Edits to a minibinder for a bacterial helix-turn-helix protein

The target is a DNA-binding helix-turn-helix protein from Bacteria, possibly one domain of a longer chain: MLKLDKQDSVFKALSDPKRREILDLLSIKPKTTGEICSHFKSLDRCTVMQHLKVLEHAGLLIVKSRTDSMELFRPCPHSGNL
The starting binder, a minibinder of 72 residues: QQSELEELIAMMLALLIAAFEELIREERRNGGRRNGRRSAERRRNALRLIAWLITRIRSFIEALEREEEEQN
Every structure and every binding outcome described here was computed by a model; none was measured in a laboratory.

1. Binder residue L53 sits on helix 2, lightly touching the target's L14. What happens with L53I, which keeps the side chain greasy but changes its shape? Predicted affinity stays about level, so the edit is not kept. I53 loses the slight touch on L14, while the binder's R56 gains a contact with the target's L82. The original contact was so small that there was probably little to lose.

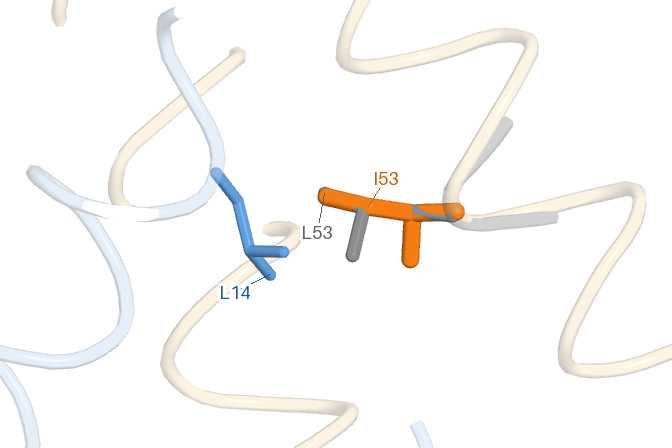
The edit L53I in close-up, with the old side chain in gray, the new one in orange and the target's L14 in blue. In every panel, a dashed line is a polar contact in that particular model; the text counts only contacts that most of the models share.

2. R56, also on helix 2 of the binder, forms a salt bridge with the target's D24. Could an uncharged side chain of similar length serve there, as in R56M? The calculation disfavors it, and R56 stays. With M56 the model finds no dependable placement for the binder, so there are no new contacts to compare. Methionine carries no charge and cannot pair with D24, which is a likely part of the loss.

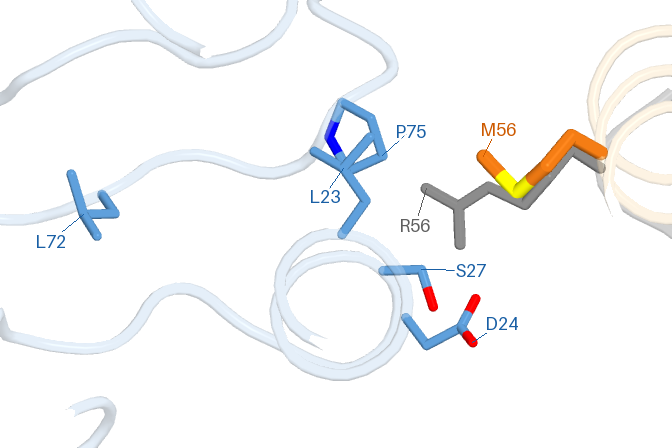
R56M in close-up, with the target's L23, D24, S27, L72 and P75.

3. On helix 1, the binder's L15 rests on the target's V10 and F11, and A18 also rests on F11. What if both grow at once, through L15F and A18V? The pair is predicted to impair binding severely, and the best design so far is unchanged. The model no longer settles on a trustworthy placement. The added bulk may not fit against F11, but the two edits came together, so neither can be singled out.

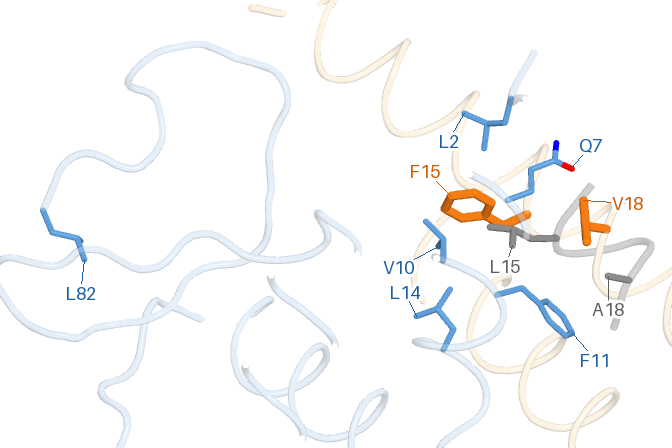
L15F and A18V in close-up, with the target's L2, Q7, V10, F11, L14 and L82.

4. What does a long, positively charged side chain do at position 18, in the edit A18R? It is predicted to improve binding, and it becomes part of the best design so far. A18 touched only F11 of the target; R18 keeps that contact and adds a salt bridge with the target's D8. The binder shifts a little, and its E22 now reaches F11 too. The likely reason for the gain is the pairing of opposite charges at D8.

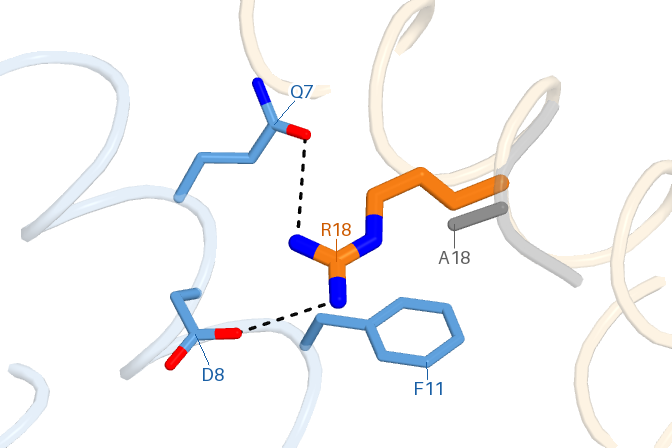
A18R in close-up, with the target's Q7, D8 and F11.

5. One residue along helix 1, the binder's A19 only grazes the target's F11. Would a somewhat larger greasy side chain, A19V, make more of that spot? Predicted affinity falls, and alanine stays. V19 does make a fuller contact with F11, and the binder's M12 reaches L14, but the pose moves and L49 on helix 2 loses its own hold on F11. The extra bulk probably gains contact in one place at the expense of another.

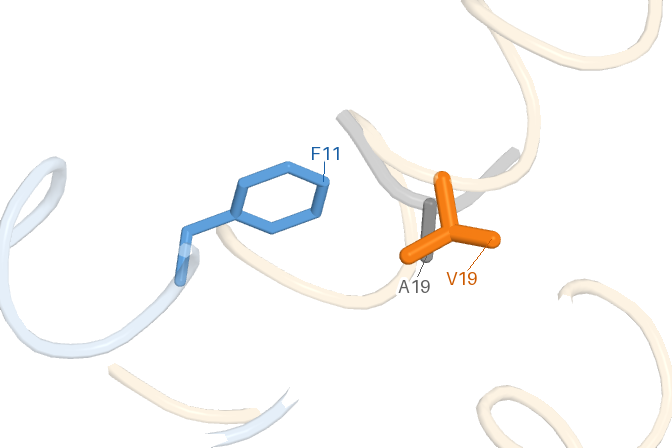
A19V in close-up, with the target's F11.

6. R18 now bridges to the target's D8 while lying against F11. Can histidine, which is smaller and only weakly basic, take over in R18H? The calculation strongly disfavors the edit, and arginine is kept. H18 still touches F11, but the salt bridge is gone. A new hydrogen bond from the binder's R56 to the target's S27 does not make up for it. The lost charge pairing with D8 is the likeliest cause.

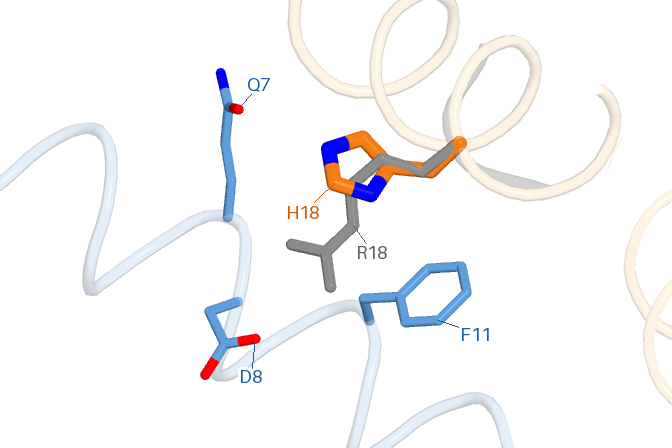
R18H in close-up, with the target's Q7, D8 and F11.

7. What about tyrosine at the same position, R18Y, which offers an aromatic ring for F11 and a hydroxyl group for D8? Binding is predicted to be much weaker, so R18 remains. Y18 does touch F11 and does hydrogen-bond to D8, yet the pose shifts and the binder's M11 lets go of the target's Q7. Tyrosine is neutral, and a hydrogen bond alone seems a poor substitute for a full positive charge beside D8.

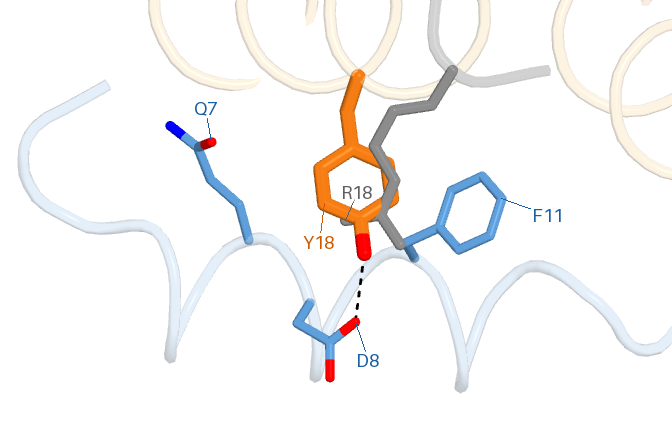
R18Y in close-up, with the target's Q7, D8 and F11.

8. Two edits come together here: Q1S, in the loose start of the binder, and R48D, on helix 2 near the target's R20. How does the pair fare? It is favored by the calculation, and both edits are carried forward. The contacts hardly explain why: residue 1 has no steady contact before or after, and residue 48 only grazes R20 in both cases. Replacing a positive charge near R20 with a negative one may help, but the pair was not separated.

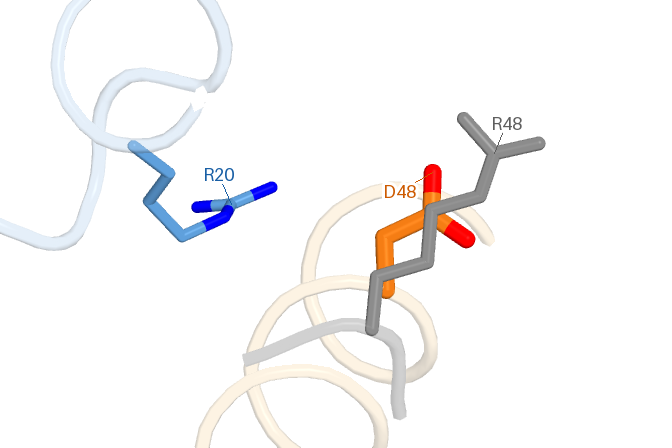
R48D in close-up, with the target's R20.

9. L8 on helix 1 brushes the target's H78 and L82, and F60 on helix 2 brushes N81. What follows from L8Y together with F60L? Predicted affinity rises, and both edits join the best design so far. The binder moves: Y8 now lies on the target's F73 and P75, L60 meets P75, and L5 and E67 gain contacts with P75 and P77. L15 adds Q7, while M11 gives up K6 and Q7 and M12 gives up L82. An aromatic ring suits a nonpolar patch such as F73 and P75, though the gain belongs to the pair.

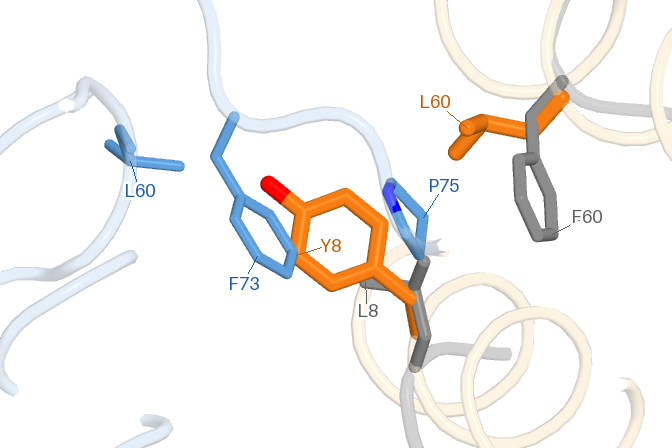
L8Y and F60L in close-up, the old binder laid onto the new pose, with the target's L60, F73 and P75.

10. In this new pose the binder's R56 sits near the target's R74, a like charge, and T55 touches nothing steadily. Does it help to move the positive charge over by one, with T55R and R56M? The calculation sees no real difference, and neither edit is kept. R55 forms a salt bridge with the target's D24, and M56 has no steady contact. Why the new bridge brings no visible gain is not clear from the contacts.

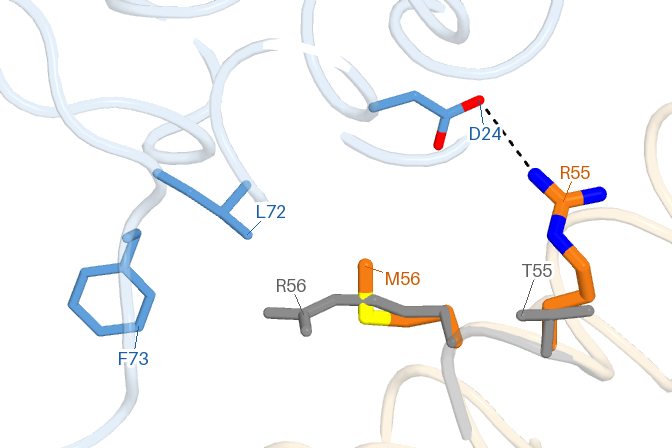
T55R and R56M in close-up, with the target's D24, L72 and F73.

11. Is the ring at position 8 needed, or will a flexible greasy chain do? The edits are Y8M and, further along helix 1, A14N. Together they are predicted to impair binding, and the design keeps Y8 and A14. M8 holds on to P75 and gains L82 but loses F73, while L5 loses P75 and both M11 and L15 lose V10. N14 only grazes Q7, as alanine did. The missing ring is a plausible cause, but A14N may share in it.

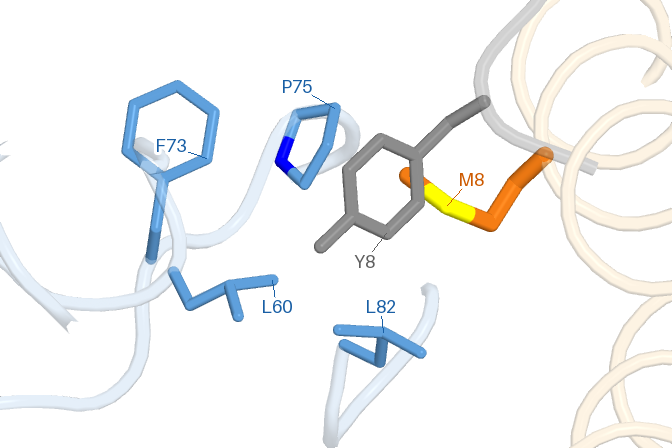
Y8M in close-up, with the target's L60, F73, P75 and L82.

12. What if position 8 becomes charged and position 15 aromatic, through Y8K and L15Y? The pair is heavily disfavored by the calculation, and both original residues stay. K8 leaves F73 and P75 for L82, and Y15 trades F11 for L14 while keeping Q7 and V10. L5, M11 and E67 lose contacts as well. A lysine is a poor match for the nonpolar patch that Y8 covered, but the two edits cannot be told apart here.

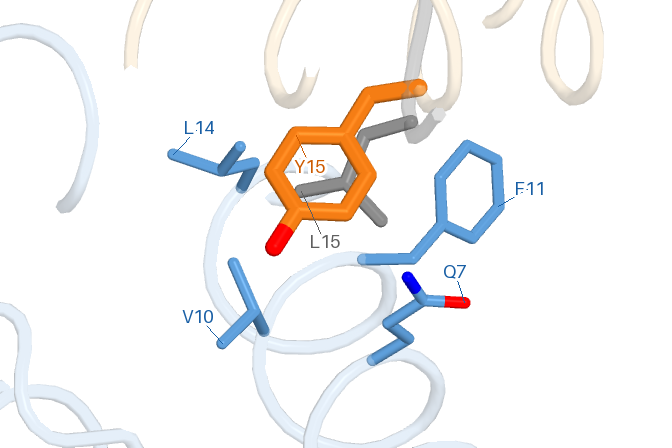
L15Y in close-up, with the target's Q7, V10, F11 and L14.

13. Do the ends of the two helices matter? Q2D changes a residue that grazes the target's C76 and P77, and E70F changes one with no steady contact. Predicted affinity is about unchanged, and the edits are set aside. D2 loses its faint touch, and F70 finds nothing to rest on. Edits with so little contact before or after would be expected to change little.

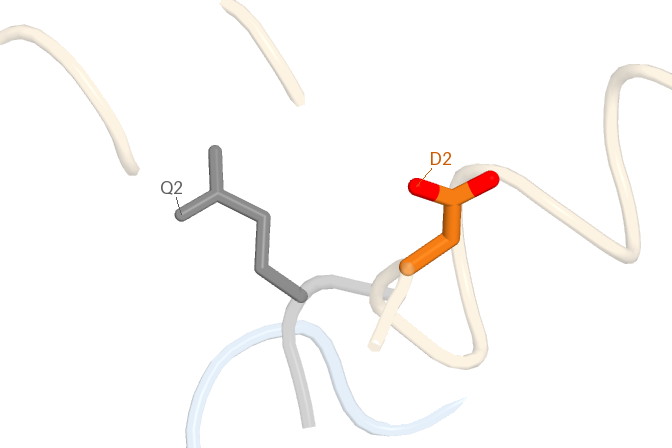
Q2D in close-up, the old binder laid onto the new pose, with no target residue near enough to be drawn.

14. Does histidine at position 18 fare differently in this later pose? R18H returns, this time with Q2I. The pair is predicted to weaken binding greatly, and neither edit is adopted. H18 again keeps F11 and loses the salt bridge with D8, while I2 has no steady contact. The result fits the idea that D8 calls for a firmly positive partner.

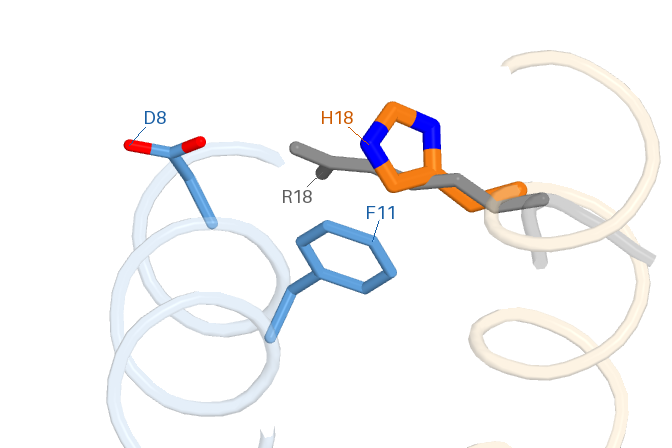
R18H in close-up, with the target's D8 and F11.

15. A19 now rests properly on the target's F11. What does a negative charge do there, in A19E, made together with L53V? The calculation rejects the pair by a wide margin, and the design stays as it was. E19 still touches F11, and M11 gains K6, but L49 loses F11, L15 loses Q7, and V53 has no steady contact. A charged group against the greasy ring of F11 is a likely drawback, though L53V may contribute.

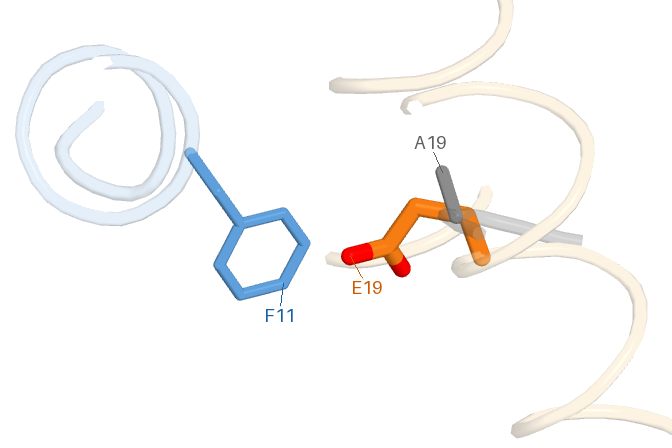
A19E in close-up, with the target's F11.

16. How much does the leucine at position 15 contribute? L15A trims it nearly away. Predicted affinity falls, and L15 stays. The leucine rests on the target's Q7, V10 and F11; A15 only grazes V10, F11 and L14. The binder shifts, so L5 loses P75, Y8 loses F73 and M11 loses V10, with new contacts from Y8 to L60 and W52 to D24. Alanine is probably too small to fill the space.

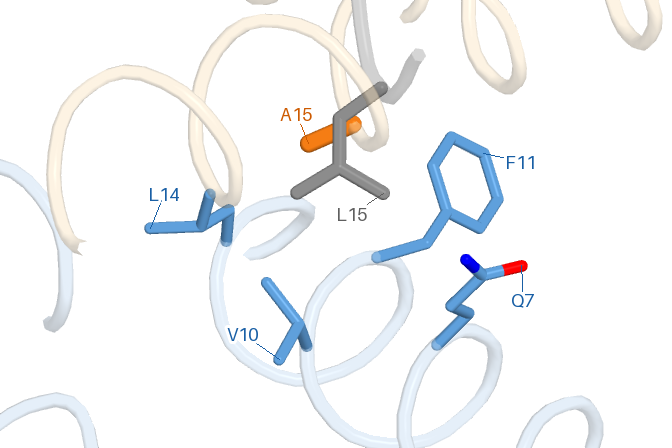
L15A in close-up, with the target's Q7, V10, F11 and L14.

17. L49 on helix 2 touches the target's F11, L14 and R20. Will a polar side chain do there, in L49Q, made together with Q71A? The two edits leave predicted affinity about where it was, and they are not carried on. Q49 keeps F11 and L14 but loses R20, and A71 gives up a faint touch on H78. The binder's N45 gains hydrogen bonds to R20 and to the backbone of S15, which may offset the losses.

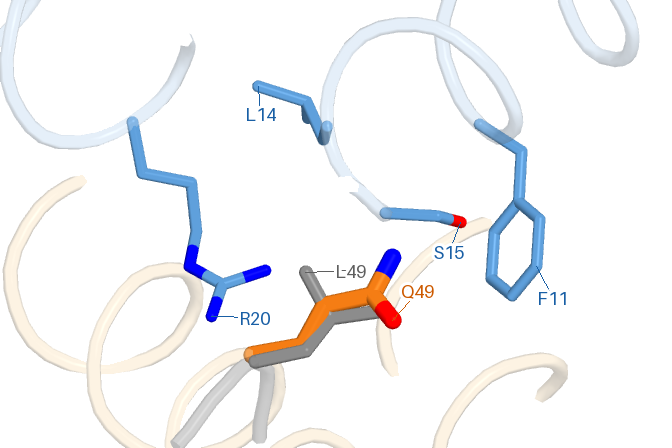
L49Q in close-up, with the target's F11, L14, S15 and R20.

18. What does R56M do by itself in the present pose? Very little: the predicted binding is about the same, and R56 remains. The arginine sits near the target's like-charged R74, and M56 has no steady contact. With no salt bridge to D24 to lose here, the swap probably costs less than it did in the starting pose.

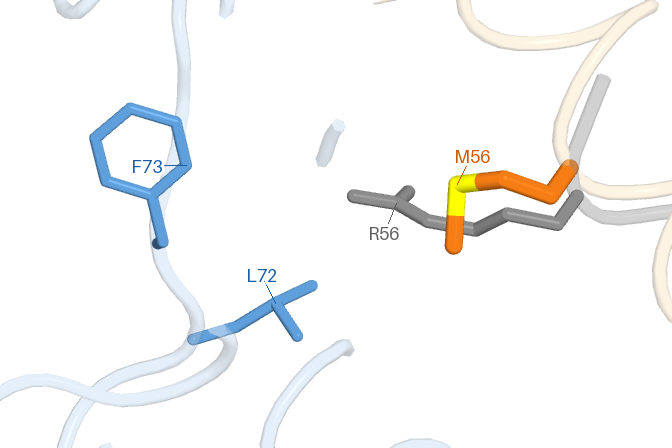
R56M in close-up, with the target's L72 and F73.

The best design overall is the one reached in round 9, which carries Q1S, L8Y, A18R, R48D and F60L and is predicted to bind far better than the start: SQSELEEYIAMMLALLIRAFEELIREERRNGGRRNGRRSAERRRNALDLIAWLITRIRSLIEALEREEEEQN

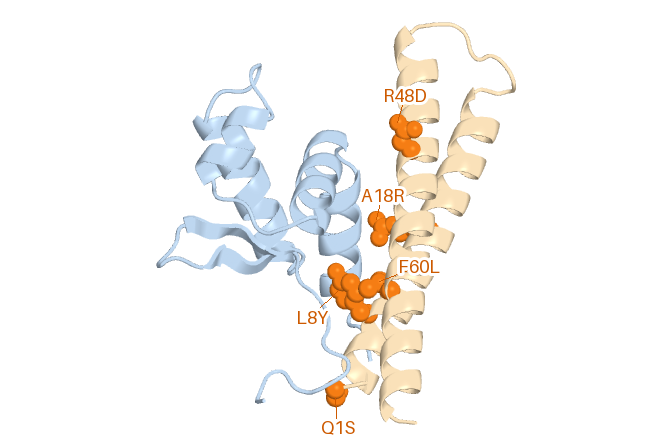
The whole final complex, with the target in pale blue, the binder in pale orange and the side chains that differ from the start as orange spheres.

What does this target want from a binder? The predictions favor a greasy helix face against the target's F11 and V10, with a positive charge beside D8. At position 18 that means arginine: histidine and tyrosine both keep F11 but are strongly disfavored. Position 15 favors leucine. Alanine alone is worse, and phenylalanine and tyrosine did badly, though each was tried only alongside another edit. Position 19 favors small alanine over valine, and probably over glutamate.

Around F73 and P75, the predictions favor tyrosine at position 8, with leucine at 60 beside it. Methionine and lysine at position 8 did worse, again in company with other edits. On helix 2, W52 contacts L14, R20 and L23 and hydrogen-bonds to D24, but it was never varied. Position 49 seems to tolerate glutamine, and what residue 56 needs depends on the pose: its arginine matters when it pairs with D24 and little when it does not.

The things to avoid are losing the positive charge at D8, adding bulk or a negative charge at position 19 against F11, and shrinking the leucine at position 15.